The target is a head decoration protein from Actinomycetes, or possibly one domain of it. Its site is a largely hydrophobic patch of strands and loops, bordered by exposed backbone.

Target sequence: MTDIGVYETQFQSENLAWDLSSPGVPFTDGGTLDVSLFTQAQHFAKGYIPAGTVLGKKTSTGLLGPYLNTASDGRETAVGILRASVHVIQPNGTQKAKVGCALLKAFAVISVSKLPFTSATAAAGGYIDTAGQADLPTIFFAA

Starting binder, a 74-residue minibinder: SRQVERFMERALRHIERETGGRPMTPEEEARYAAMITAVAEDHPRIVRRALRRMERRAGRHLARFLRRVRREIQ

Structure prediction before any mutation:
């Protein structure tokens, strides 16, 4: 029914064109996003962080933020890809501080050209690059 | 497991599509081999089986590459 976001419909809320995996094959894990590590304009302008966001872990907290190869807080190592979009704006208009998520960690086939972010659209991270692909050696990044 | 085997089959089909029967560039060979050997670290028999299946149906260039990688597993 609805077109956008996790809470719009259970059948149409996700743009998963980047996920070329066989159903049920990827290894997934749970985690917690630290929303303060993301930038509203780049990562959640529509109120959600989209599925396909590449994630890194801040070592001091164990919380997830956007992967960025030039980071120095642990997020310079890619640890997975956000499996489903996560809404981060509360009904009163404020940003959530932390939110639970699922991430793909292995055995996924990913279309790079259909991922939500690039270095041009999200300089603060969340896109894939050669170093990030090397951090996820059991994920195949297809053109 | 069967999930790893299904992943390998799908990834190899995508490699076949990307290369289109042409010789691979050295960069492509390194990238594909890195993924294959990473999966094979924990699943060598599954990976070898998937490689043999693709070798039988792939064109000459891909089959030769997969055979080379398969011989280096273990």
């Amino acid at each position: 029914m609805t077109d956008i976001g996790v809470y719009e419909t259970q059948f149409q809320s996700e743009n998963l064109a980047w996920d070329l995996s066989s159903p049920g094959v990827p290894f997934t894990d749970g985690g917690t996003l630290d929303v303060s590590l993301f930038t509203q304009a780049q990562h959640f302008a529509k109120g959600y962080i989209p599925a396909g966001t590449v994630l890194g872990k801040k070592t001091s907290t164990g919380l997830l933020g956007p992967y960025l190869n030039t980071a120095s807080d642990g997020r310079e190592t890619a640890v997975g890809i956000l499996r489903a979009s996560v809404h981060v704006i509360q009904p009163n208009g404020t940003q959530k501080a932390k939110v639970g998520c699922a991430l793909l960690k292995a055995f996924a086939v990913i279309s790079v050209s259909k991922l939500p972010f690039t270095s041009a659209t999200a300089a603060a991270g969340g896109y894939i690059d050669t170093a990030g692909q090397a951090d996820l050696p059991t994920i195949f990044f297809a053109a | 497991s069967r999930q790893v085997e299904r992943f390998m089959e799908r990834a190899l089909r995508h490699i076949e599509r990307e290369t289109g029967g042409r010789p691979m560039t050295p960069e492509e060979e390194a990238r594909y081999a890195a993924m294959i050997t990473a999966v094979a670290e924990d699943h060598p028999r599954i990976v070898r089986r998937a490689l043999r299946r693709m070798e039988r149906r792939a064109g000459r260039h891909l089959a030769r590459f997969l055979r080379r990688v398969r011989r280096e597993i273990q």

In the starting model, the binder's first helix lay along target residues Leu20 to Val25 and Phe107 to Val109, and both its first and second helices met target Phe140. All structures and binding outcomes here were computed, not measured. Each design mutated the best binder so far, called the incumbent, and was compared with it.

## Design 1: F7N

In simulations, the F7N variant bound far less favorably than the incumbent. Phe7, on the binder's first helix, had packed against target Phe107, Ala108, Val109 and Phe140. With asparagine, no reliable pose emerged. A small polar amide probably could not replace a ring in such greasy surroundings.

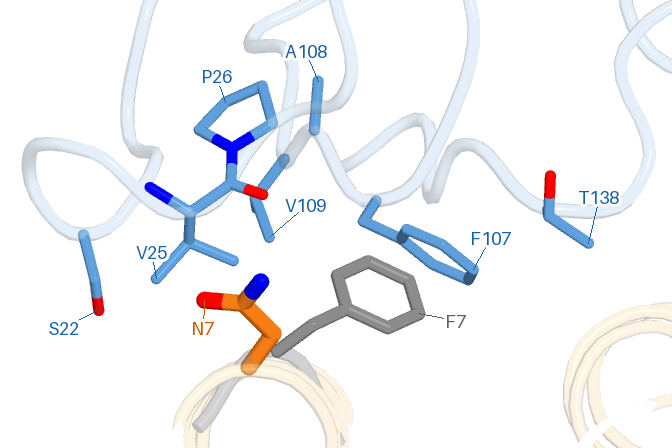
F7N laid onto the earlier pose near target Phe107, Ala108 and Val109, with the old side chain gray, the new one orange and target residues blue. Here and below, any dashes link polar atoms that lie close in one sampled model; the text goes by what most predictions agree on, which may be fewer bonds.

## Design 2: A11V+R22E

A11V+R22E likely made a much poorer binder. Binder Ala11 had rested against target Phe140, while binder Arg22, in a loop, had no stable target contact. The variant could not be placed confidently. Valine may have crowded Phe140, but the charge reversal could also have been responsible.

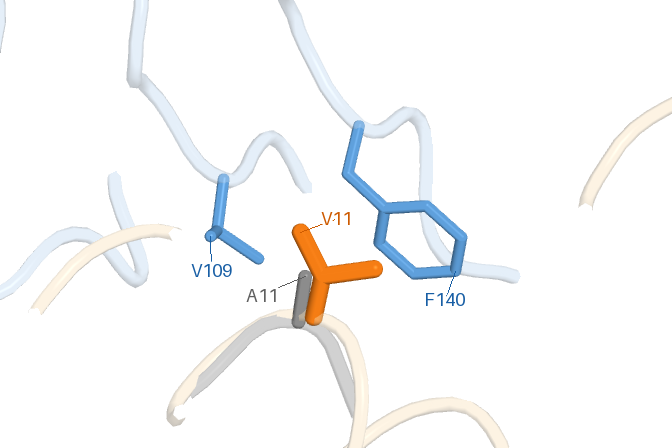
A11V laid onto the earlier pose, with target Val109 and Phe140.

## Design 3: A38L

With A38L, binding was expected to weaken sharply. Ala38, on the binder's second helix, had packed against target Pro137, and leucine left the pose uncertain. The space there may suit only a small side chain.

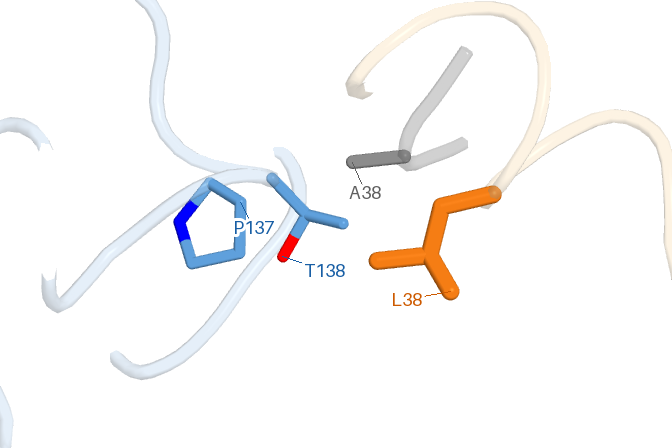
A38L beside target Pro137 and Thr138.

## Design 4: F7Y

F7Y was a large predicted loss for binding. Tyrosine kept the ring that had touched target Phe107, Val109 and Phe140, yet gave no dependable pose. Its hydroxyl presumably lacked room or a hydrogen-bond partner, so aromatic character alone was not enough.

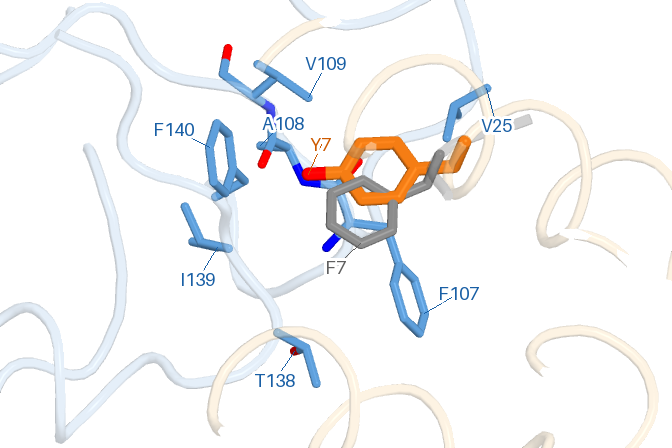
F7Y laid onto the earlier pose among target Phe107, Val109, Thr138 and Phe140.

## Design 5: H43F

H43F moved predicted binding upward. This binder loop position only grazed target Phe107 both before and after, and binder Arg10 stopped packing on target Ser21. Phenylalanine may have suited a hydrophobic neighbor better than histidine did, but the contacts did not explain the gain. H43F was carried forward.

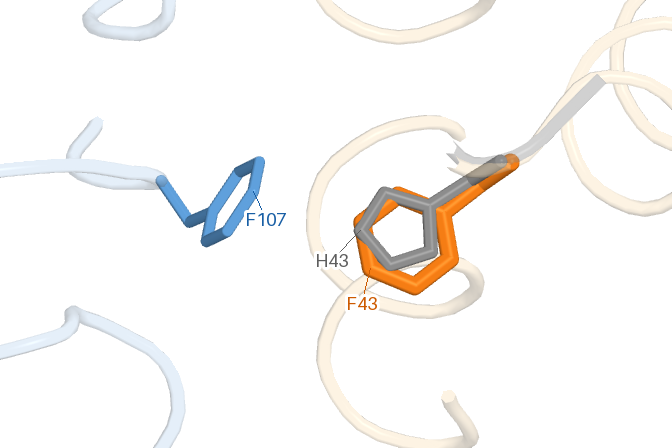
H43F next to target Phe107.

## Design 6: R31Y

The R31Y variant bound far less favorably in the model. Arg31, on the binder's second helix, had hydrogen-bonded to the backbone of target Phe141. Tyrosine yielded no trustworthy pose, perhaps because a rigid ring fitted poorly where a flexible polar chain had been.

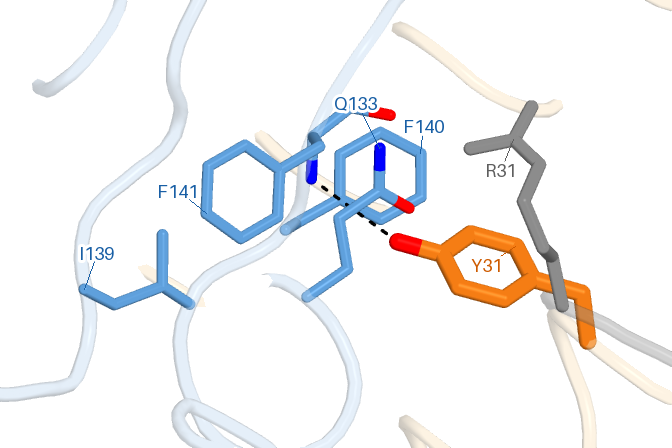
R31Y near target Gln133, Phe140 and Phe141.

## Design 7: Q3L

Q3L was likely on par with the incumbent, which stayed. Gln3, early in the binder's first helix, had packed on target Val25 and hydrogen-bonded to the backbone of target Gly24. Leucine kept only the packing, suggesting that the bond was worth little or that hydrophobic contact made up for it.

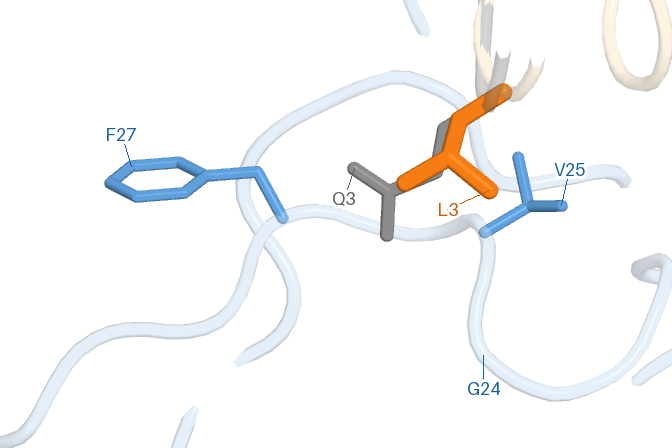
Q3L beside target Gly24, Val25 and Phe27.

## Design 8: R31V

When R31V was applied, predicted binding fell steeply. No convincing pose remained. Valine is short and nonpolar, with no way to reproduce the bond from binder Arg31 to the backbone of target Phe141, and its branched shape also tends to disfavor helices.

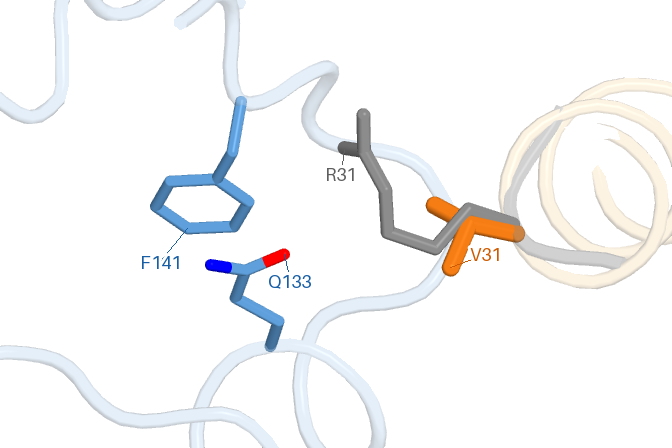
R31V laid onto the earlier pose near target Gln133 and Phe141.

## Design 9: F7E

F7E was a heavy loss for modeled binding. The variant had no settled pose. Glutamate would have put a charge where binder Phe7 had met target Phe107, Val109 and Phe140. Like asparagine and tyrosine, it suggested that this pocket resisted polar groups.

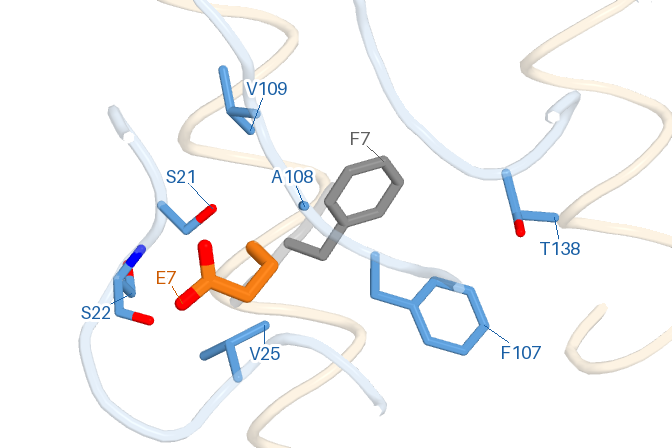
F7E laid onto the earlier pose near target Val25, Phe107 and Val109.

## Design 10: H14Q+M35F

For H14Q+M35F, the predicted direction was upward. On the binder's first helix, His14 had touched target Leu20, Val109 and Phe140, whereas Gln14 touched Phe140 and Ala142. On the second, Met35 had reached only target Phe140, whereas Phe35 also covered Thr138 and Ile139.

Binder Glu18 gained packing on Phe140 too, while binder Gln3 and Arg6 stopped packing on target Val25, and binder Val4 on target Phe107. Fuller coverage around Phe140 may have outweighed those losses, though neither mutation could be credited alone. Both were carried forward.

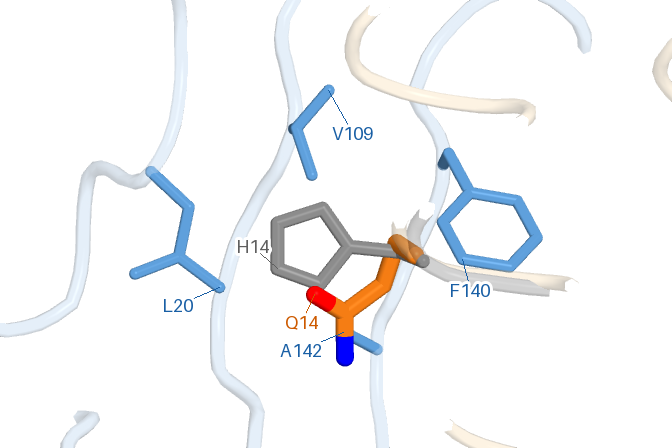
H14Q with target Leu20, Val109, Phe140 and Ala142.

## Design 11: Q14A+E18W

In simulations, Q14A+E18W bound much less favorably than the incumbent. The pose shifted. Binder Ala14 gave up glutamine's packing on target Phe140 and Ala142 and merely brushed Val109. Binder Glu18 had packed on target Phe140 and hydrogen-bonded to the backbone of Ala143, while Trp18 instead lay against Leu20, Ala142 and Ala143. The new packing apparently did not repay what the pair removed.

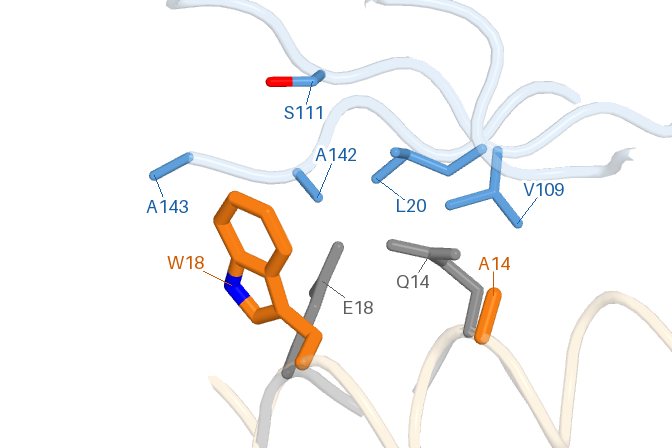
Q14A+E18W, with the old binder laid onto the new pose near target Leu20, Val109, Ala142 and Ala143.

## Design 12: E18W

E18W by itself likely made a far poorer binder. Trp18, on the binder's first helix, packed only on target Ala143, without glutamate's backbone bond or its contact with target Phe140. The target's chain end seemed to prefer a slender polar partner. Since this mutation sufficed for a large loss, the cost of Q14A remained unknown.

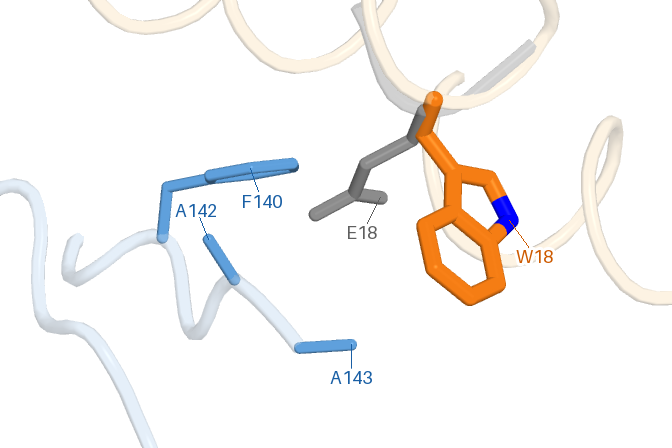
E18W beside target Phe140, Ala142 and Ala143.

## Design 13: Q3R

With Q3R, binding was expected to strengthen. By then, binder Gln3 only skimmed target Gly24 and Val25. Arg3 hydrogen-bonded to the backbone of Val25 and packed on both Val25 and target Phe107. Binder Val4 regained Phe107, and binder Arg6 regained Val25 while bonding to the backbone of target Pro23.

In exchange, binder Glu18, Phe35 and Ala38 lost packing on target Phe140, Thr138 and Pro137, respectively. Arginine's long chain and polar tip plausibly secured this end of the helix, offering both packing and a backbone bond. Q3R was carried forward.

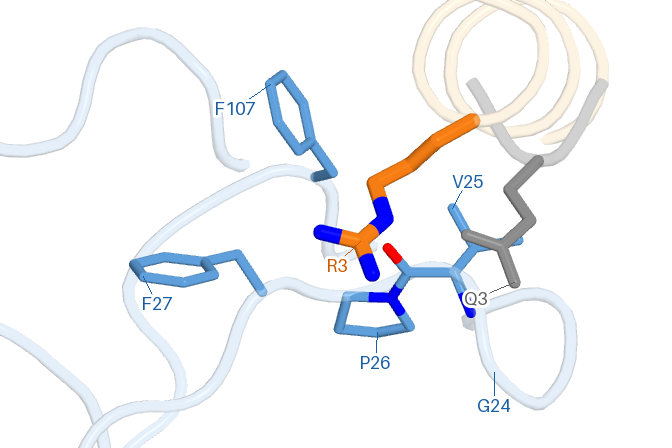
Q3R with target Gly24, Val25 and Phe107.

## Design 14: R6K+F35M

R6K+F35M was a predicted loss for binding. Binder Lys6 still packed on target Val25 but lacked arginine's bond to the Pro23 backbone. Binder Met35 touched target Phe140, as phenylalanine had. Elsewhere, binder Ala38 recovered target Pro137, but binder Phe7 lost target Thr138 and Ile139, and binder Phe43 lost target Phe107. Either mutation could have loosened the hydrophobic center, and the incumbent stayed.

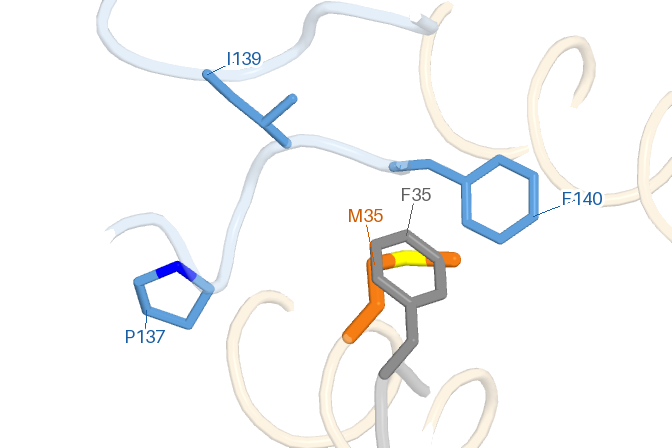
F35M near target Pro137, Ile139 and Phe140.

## Design 15: R31L

R31L sent predicted binding sharply downward. The binder adopted a different pose, in which Leu31 packed on target Pro26, away from the Phe141 backbone that arginine had bonded. As with tyrosine and valine, a more hydrophobic residue seemed unable to support the original arrangement.

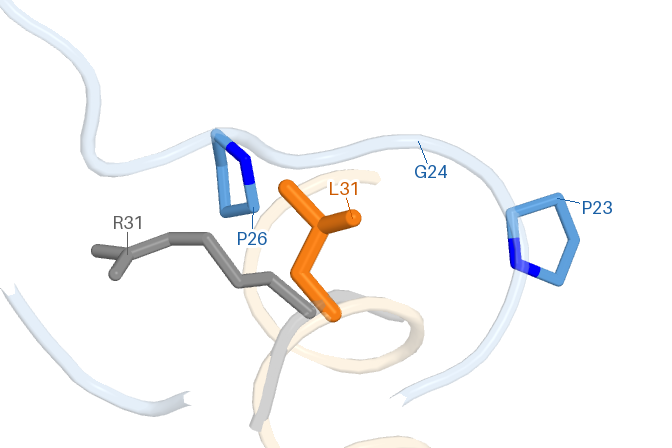
R31L, with the old binder laid onto the new pose near target Pro23, Gly24 and Pro26.

## Design 16: F35Y

The F35Y variant bound less favorably in the model. Binder Tyr35 kept phenylalanine's packing on target Phe140, added Ile139 and hydrogen-bonded to the Phe140 backbone, while binder Gln14 gained target Leu20. These extra contacts did not explain the decline. Stripping water from the hydroxyl may have cost more than the bond returned.

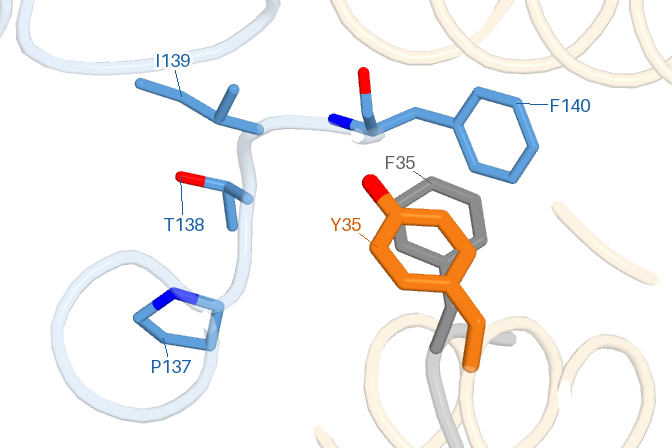
F35Y beside target Thr138, Ile139 and Phe140.

## Design 17: R31Q

R31Q was likely about as good as the incumbent, which was retained. Binder Gln31 made only glancing contact with target Phe141, and binder Arg6 lost its bond to target Pro23. Arginine's charge and its bond to Phe141 therefore looked dispensable. What set arginine and glutamine apart from tyrosine, valine and leucine was probably their flexible, polar character.

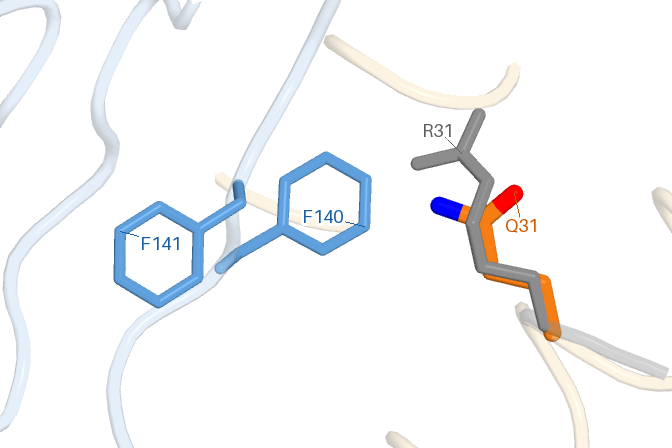
R31Q next to target Phe140 and Phe141.

## Design 18: R10E

When R10E was applied, predicted binding was essentially unchanged, and the incumbent stayed. Arg10, on the binder's first helix, had bonded to the backbone of target Leu20 and Ser21 and packed on Ser21, Ser22 and Val109. Glu10 instead packed on Ser22 and bonded to its backbone and side chain, while binder Arg6 again lost its Pro23 bond. This target loop apparently accepted either charge, given suitable hydrogen bonds.

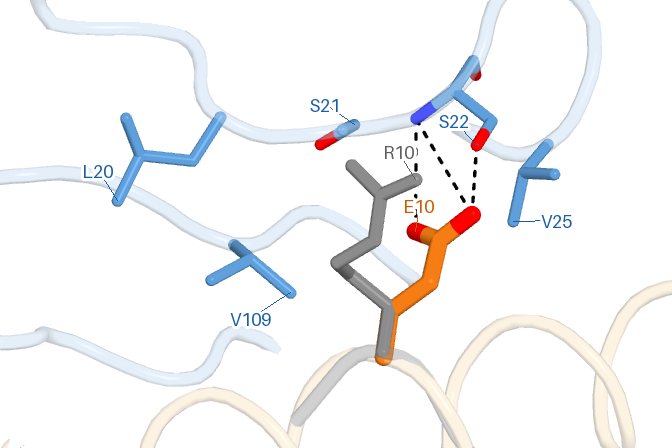
R10E with target Leu20, Ser21, Ser22 and Val109.

## What the target wants

The best design carried Q3R+H14Q+M35F+H43F. It had a confidently modeled interface and was predicted to bind far better than the starting binder.

Final sequence: SRRVERFMERALRQIERETGGRPMTPEEEARYAAFITAVAEDFPRIVRRALRRMERRAGRHLARFLRRVRREIQ

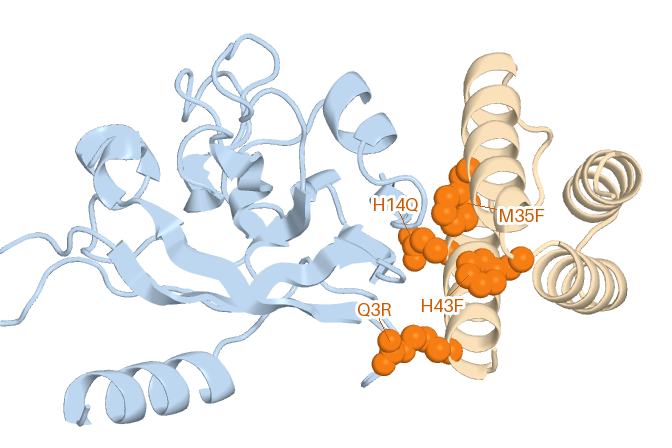
The final complex, with the target pale blue, the binder pale orange and the side chains that differ from the start as orange spheres.

The predictions favored a hydrophobic center over target Phe107, Val109 and Phe140. Binder position 7 needed phenylalanine rather than asparagine, glutamate or tyrosine. Position 35 also did better with phenylalanine than with tyrosine, and phenylalanine beat histidine at position 43, where it ended up packing on target Phe107. Binder Val4, Ala11, Ile15 and Tyr32 completed this center, and Gln14 was favored in combination with Phe35. Alanine was the safer choice at position 38, and tentatively at 11.

Around the rim, the predictions favored flexible polar side chains on the binder: arginine at position 3 against target Val25, glutamate at 18 against target Ala143, and arginine or glutamine at 31 near target Phe141. Position 10 accepted arginine or glutamate, while the case for Arg6 rested only on a paired mutation. The changes to avoid were polar groups in the center, extra bulk at 38, and hydrophobic replacements at 18 and 31.